Designing a nanobody against a bacterial nucleotidyl transferase domain protein

The target is a bacterial polymerase nucleotidyl transferase domain-containing protein.

Target sequence: MIRRRKADTYAALNYTGVEDAMVTRLERAEILSYLHHHRDRLLGQYSLETIGVFGSVARSSYTEDSDVDLVVRFLPGTRRIHALKSALRSELEEAFGRPVQVASEKYIKPYYRSKILSETVYV

Starting nanobody, numbered sequentially along the chain: QVQLQESGGGLVQAGGSLRLSCAASGTTLPISTMGWYRQAPGKERELVASITSGGITNYADSVKGRFTISRDNAKNTVYLQMNSLKPEDTAVYYCAVTIRSTGIYPDTETYWGQGTQVTVSS

Predicted starting complex, target first:
Amino acid sequence: MIRRRKADTYAALNYTGVEDAMVTRLERAEILSYLHHHRDRLLGQYSLETIGVFGSVARSSYTEDSDVDLVVRFLPGTRRIHALKSALRSELEEAFGRPVQVASEKYIKPYYRSKILSETVYV
Amino acid sequence: QVQLQESGGGLVQAGGSLRLSCAASGTTLPISTMGWYRQAPGKERELVASITSGGITNYADSVKGRFTISRDNAKNTVYLQMNSLKPEDTAVYYCAVTIRSTGIYPDTETYWGQGTQVTVSS
């Protein structure tokens, strides 16, 4: 889909292209605002040390990506991590109205780690 | 440089109570999360209770209703009130605090106390 956007880039000089870019910016701001406003609760409720966003929400490049990518670090000794990740994903999917992926920082494959952490916006 | 001063452990009969305290010093940075952890012989260290700077608490299932965590942000001190103690609560209890790093990437560092023994006799 992104490759086909050379023609869509051509059309981006119209009102529709400008409005799409503004909607994408507002959605990013709303996602970050939610995470900031709920930061303390999310840290406590889900036993987290950190919450960050990466991927399309974090990058300056403007792509139409439907997923919100989070990276989290759990407090040491946290039990039921799979259940906590699932519950966190469900809350945020409901809040954002789009798919959410939650990655545990501890389990990021080394090959991807530098890229993910260098682009992460921590809240 | 961050120092944690734990107190309040000891020997107690089942059904009894203890109150643990831990004061953090040596930092001017805000402490995000304070918590109590425990490790019994032959077991992994587990989170017992945590409390955020805004007062949001979390408890291990095994201590809910019996233990209460609280903190005094002005004193950078966290407390664990342990009631209705059981022999299975016997462990070394560790205080831990989470402080945000001020480096190039905002990161979080966790600092640990030396541990205090809690022994619950039947």

All structures and binding effects here are computed predictions, not experimental measurements.

Problem: In the starting nanobody, our first reference, the Gly54 backbone hydrogen-bonds to target Asp40, and Ile56 rests against target Asp40 and Gly44. What does G54Y+I56L in CDR2 do?

Solution: It is predicted to impair binding and is dropped. The variant has no reliable bound structure, and neither substitution can be singled out.

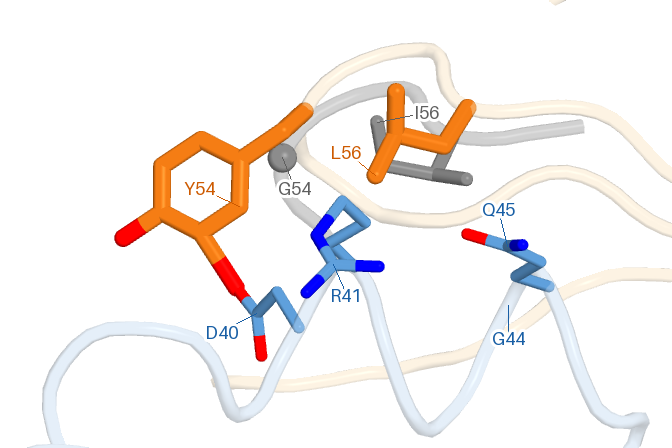
G54Y+I56L near target Asp40, Arg41 and Gly44, with old side chains gray, new ones orange and target residues blue. Throughout, dashed lines are the polar contacts of just the one model drawn; the discussion ignores those that don't recur across predictions.

Problem: Binder Ser32 in CDR1 grazes target Arg39 and Leu43. How does S32N fare?

Solution: Computed binding goes down, so serine stays. The variant cannot be placed with confidence; perhaps there is little room for a larger side chain.

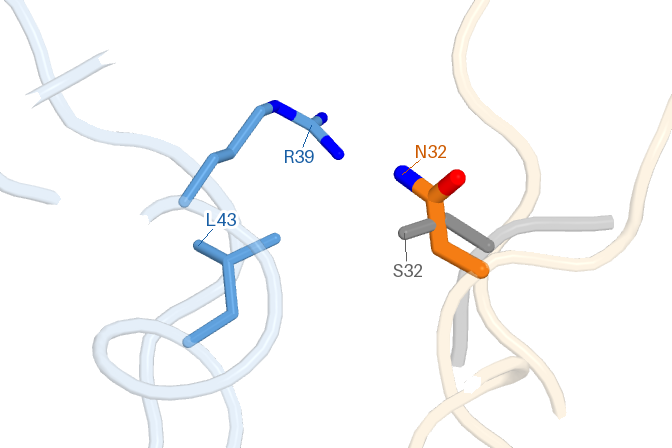
S32N beside target Arg39 and Leu43.

Problem: Binder Ser53 brushes target Asp40, while Thr108 in CDR3 lies against target Thr50 and hydrogen-bonds through its backbone to target Arg73. What follows from S53H+T108W?

Solution: The pair ranks worse and is discarded. No dependable complex emerges, and the added bulk at either position could be responsible.

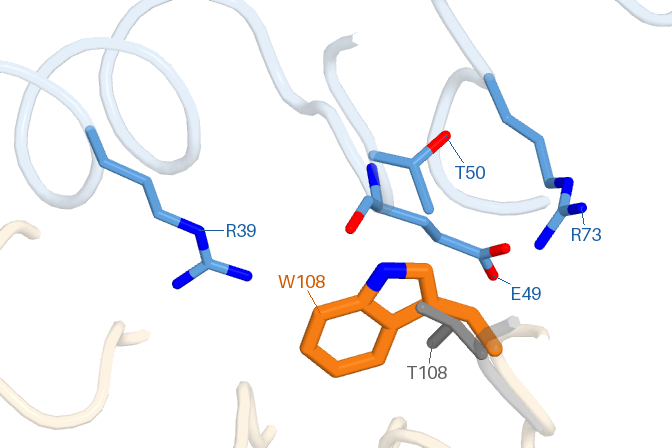
T108W, overlaid on the earlier design's pose, near target Glu49, Thr50 and Arg73.

Problem: Binder Gly55 and Pro106 make glancing contact with target Asp40 and Tyr122, respectively. What is the effect of G55T+P106W?

Solution: It is predicted to be deleterious, and the reference stands. The bound arrangement is uncertain. Glycine and proline both shape loops, so replacing either may distort the binding surface.

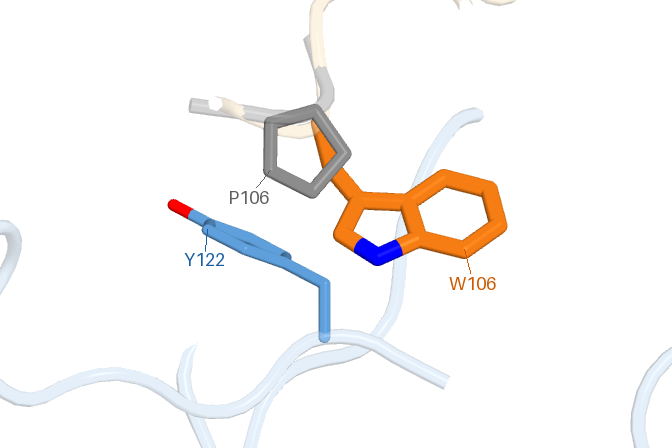
P106W beside target Tyr122.

Problem: Binder Pro30 in CDR1 has no lasting target contact, and Thr98 in CDR3 only just reaches target Glu49 and Leu75. How does P30R+T98F compare?

Solution: Computed binding goes up sharply, making this the reference. Phe98 sits against target Glu49, Leu75 and Pro76, while Arg30 finds no steady partner. Binder Tyr37 gains a hydrogen bond to the target Pro76 backbone, and binder Asn58 loses one to target Ser47. The ring plausibly covers a nonpolar patch that threonine left exposed, though a contribution from P30R cannot be excluded.

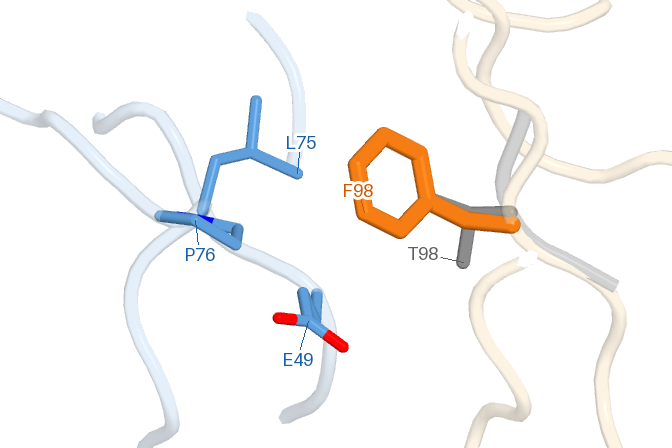
T98F with target Glu49, Leu75 and Pro76.

Problem: Neither Ile99 nor Ile104 in the binder's CDR3 consistently touches the target. What happens with I99V+I104R?

Solution: The pair is predicted to be beneficial and is carried forward. Val99 makes no steady contact, and Arg104 merely skims target Ser118. Binder Arg100 now leans on target Arg39, and binder Asp107 is no longer near the like-charged target Glu105. The benefit may come indirectly, from a resettled loop.

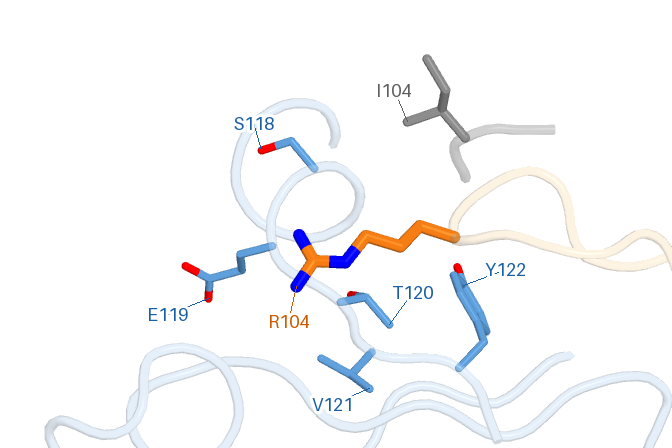
I104R near target Ser118 to Tyr122, with the old binder overlaid on the new pose.

Problem: Binder Phe98 covers target Glu49, Leu75 and Pro76, and binder Tyr105 meets target Leu117 and Tyr122. What does F98Y+Y105F do?

Solution: It ranks far worse and is set aside. Tyr98 keeps the same neighbors, but Phe105 retains only a faint contact with target Leu117. Removing the hydroxyl at 105, adding one beside a nonpolar patch at 98, or both may be costly.

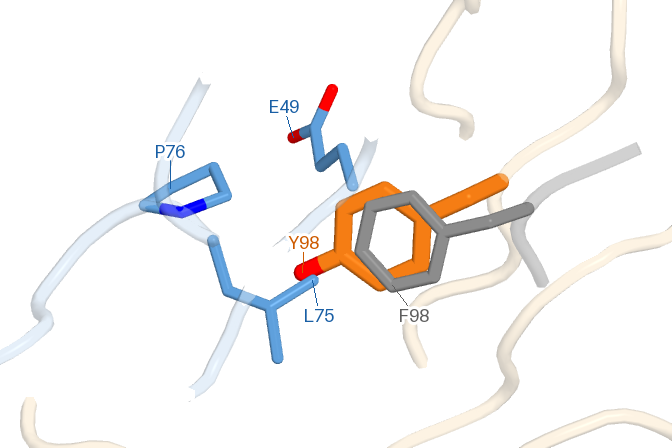
F98Y with target Glu49, Leu75 and Pro76.

Problem: Binder Arg100 lies against target Arg39, and both are positive. How does R100Y fare?

Solution: It is predicted to be neutral, so arginine stays. Tyr100 rests on target Arg39 and hydrogen-bonds to it, but binder Tyr105 loses contact with target Leu117. These changes may offset each other.

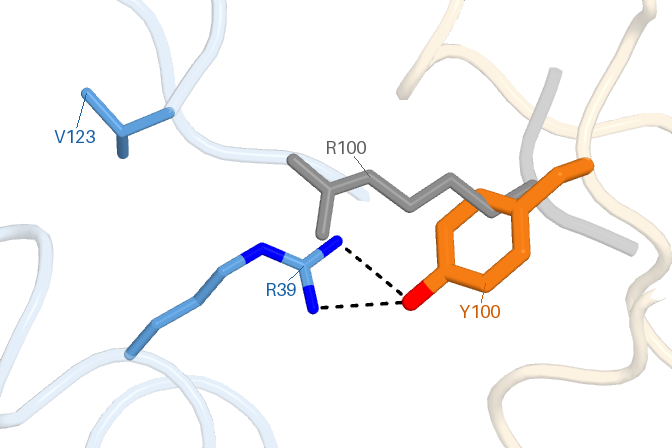
R100Y near target Arg39 and Val123.

Problem: Binder Ile56 contacts target Asp40 and Gly44. What follows from I56E?

Solution: The substitution is predicted to be damaging and is not kept. Glu56 touches target Asp40 and Arg41, and repulsion from the aspartate probably outweighs any attraction to the arginine.

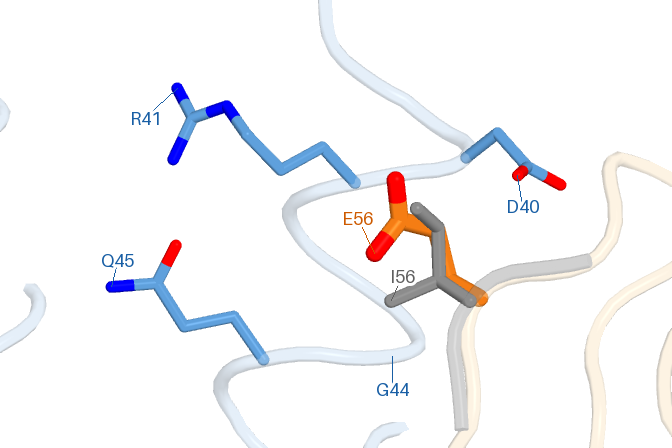
I56E near target Asp40, Arg41 and Gly44.

Problem: Binder Gly55 grazes target Asp40, next to Ile56 on target Asp40 and Gly44. How does G55N+I56K compare?

Solution: Computed binding goes down, leaving the reference unchanged. Asn55 still only grazes target Asp40, while Lys56 meets target Asp40 and Arg41. Binder Asn58 gains a hydrogen bond to the target Gln45 backbone, but binder Tyr105 loses target Leu117. This mixed-charge patch may suit neither charge at 56, although G55N could also be responsible.

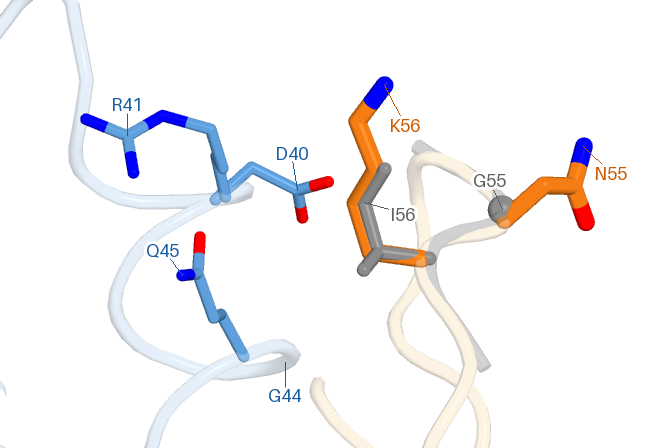
G55N+I56K near target Asp40, Arg41 and Gln45.

Problem: Binder Phe98 spans target Glu49, Leu75 and Pro76, while binder Asp107 lightly touches target Arg73. What is the effect of F98V+D107S?

Solution: This variant is predicted to impair binding and is dropped. Val98 reaches only target Glu49, and Ser107 settles against target Thr50 and Tyr122. Binder Ile56 and Thr108 lose their packing with target Asp40 and Glu49, respectively. Uncovering target Leu75 and Pro76 is a plausible cause, though not an isolated one.

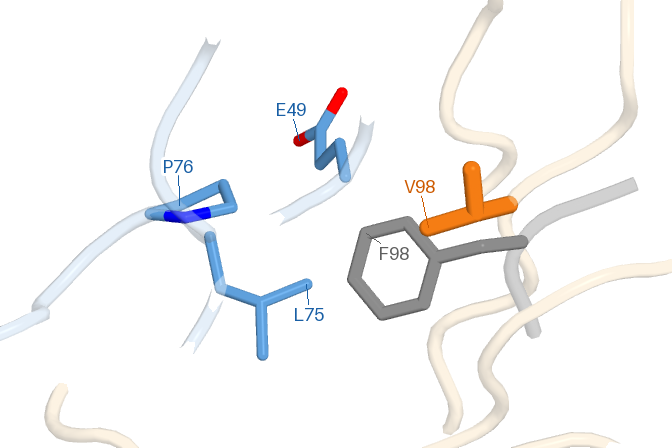
F98V with target Glu49, Leu75 and Pro76.

Problem: Binder Ile56 still rests on target Asp40 and Gly44. What does I56L do alone?

Solution: It is predicted to improve binding and becomes the reference. Leu56 lies against target Arg41 and Gly44. The binder's Ser53 backbone gains a hydrogen bond to target Asp40, its Gly103 pairs backbone to backbone with target Tyr122, and its Tyr105 reaches target Glu105. Leucine's different branching may seat the loops better without adding charge. In hindsight, G54Y is the likelier burden in G54Y+I56L, although the background differed.

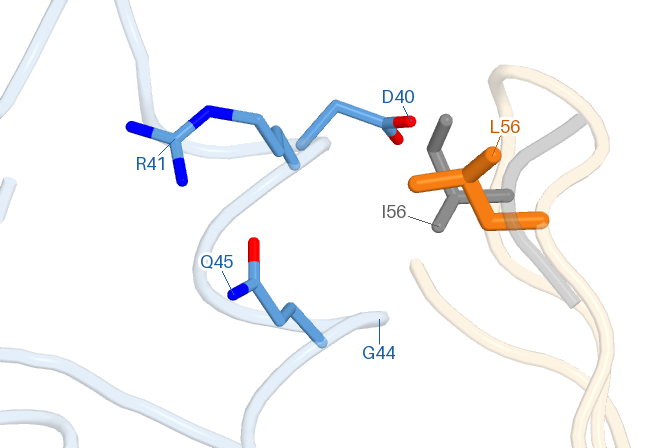
I56L near target Asp40, Arg41 and Gly44.

Problem: Binder Thr33 contacts target Leu75, and binder Asp107 now rests on target Tyr122. How does T33Y+D107N fare?

Solution: It is predicted to be strongly deleterious and is discarded. With no trustworthy bound structure, contacts cannot explain the result. Crowding at 33 and the lost charge at 107 are both candidates.

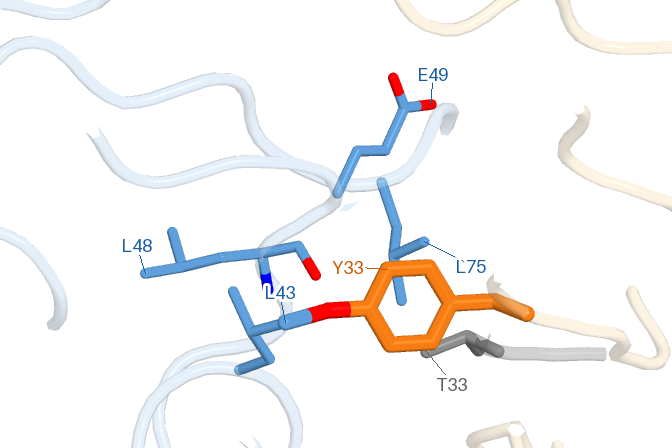
T33Y near target Leu43, Leu48, Glu49 and Leu75.

Problem: Binder Ser32 sits at the fringe of target Arg39 and Leu43. What happens with S32E?

Solution: Computed binding goes down steeply, so serine stays. Glu32 forms a salt bridge with target Arg39, as does binder Asp107 with target Arg73. However, binder Ser53 and Gly103 lose their recently gained backbone hydrogen bonds, and binder Arg100 no longer packs against target Arg39. As with asparagine, a larger residue here may unsettle the surrounding fit.

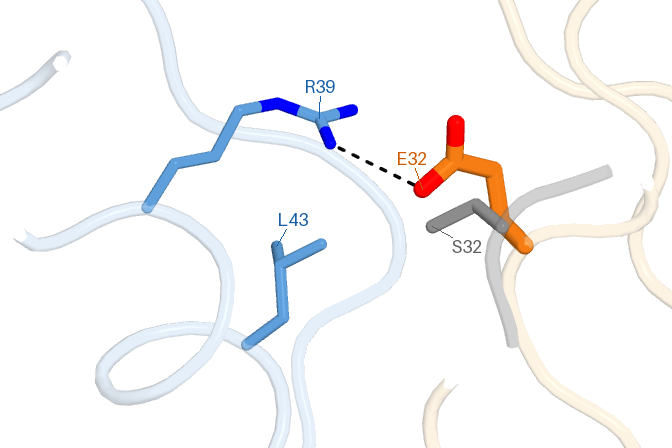
S32E beside target Arg39 and Leu43.

Problem: Binder Tyr105 touches target Glu105, Leu117 and Tyr122. What does Y105F do alone?

Solution: It ranks worse, and tyrosine is retained. Phe105 keeps target Leu117 and Tyr122 but loses target Glu105, and the backbone bond from binder Gly103 to target Tyr122 disappears. The hydroxyl may help position the loop. The larger drop for F98Y+Y105F, on an earlier reference, suggests that F98Y carried its own cost.

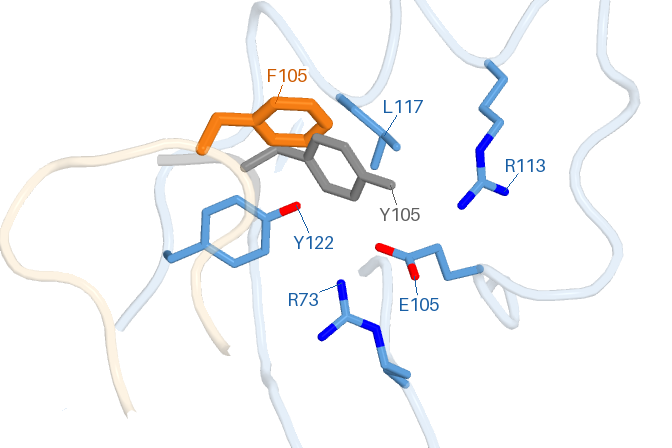
Y105F near target Glu105, Leu117 and Tyr122.

Problem: Binder Phe98 lies across target Glu49, Leu75 and Pro76. How does F98E compare?

Solution: It is predicted to be highly damaging and is not kept. No convincing complex is found. Glutamate would presumably give up nonpolar packing and bring a like charge toward target Glu49.

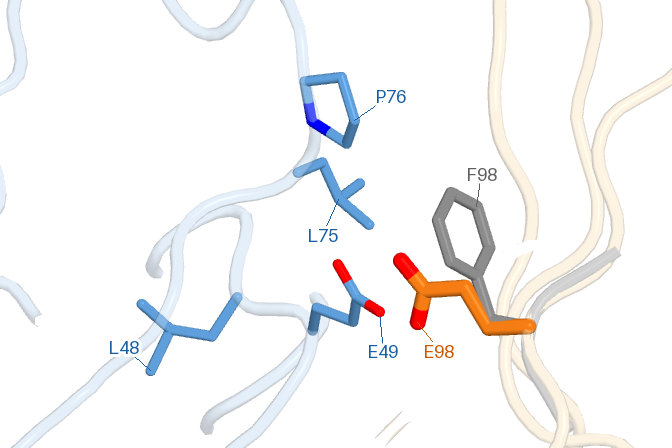
F98E, overlaid on the earlier design's pose, near target Glu49, Leu75 and Pro76.

The best design carries P30R+I56L+T98F+I99V+I104R. Its interface is confidently modelled, and its predicted binding is far better than that of the start.

Final sequence: QVQLQESGGGLVQAGGSLRLSCAASGTTLRISTMGWYRQAPGKERELVASITSGGLTNYADSVKGRFTISRDNAKNTVYLQMNSLKPEDTAVYYCAVFVRSTGRYPDTETYWGQGTQVTVSS

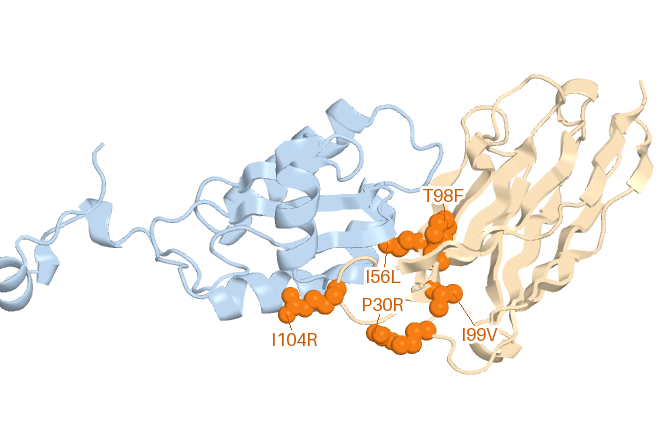
The final complex, with the target pale blue, the binder pale orange and side chains that differ from the start as orange spheres.

The predictions favor a nonpolar aromatic ring at binder position 98, joining binder Thr33 and Tyr37 around target Leu75 and Pro76. They favor uncharged leucine at 56 against target Arg41 and Gly44, and tyrosine, hydroxyl included, at 105 against target Glu105, Leu117 and Tyr122. Position 100 accepts arginine or tyrosine. Hydrogen bonds complete the modelled interface, notably from binder residues 52 to 54 to target Asp40, and from binder Gly103, Thr108 and Thr110 to target Tyr122, Arg73 and Glu49, respectively.

The predictions disfavor glutamate at binder positions 56 and 98, and asparagine or glutamate in place of Ser32. Extra bulk at 33, 53 to 55, 106 and 108 is suspect, though it was tried only in paired substitutions. A new salt bridge appears to be a poor trade when it costs backbone hydrogen bonds and packing elsewhere.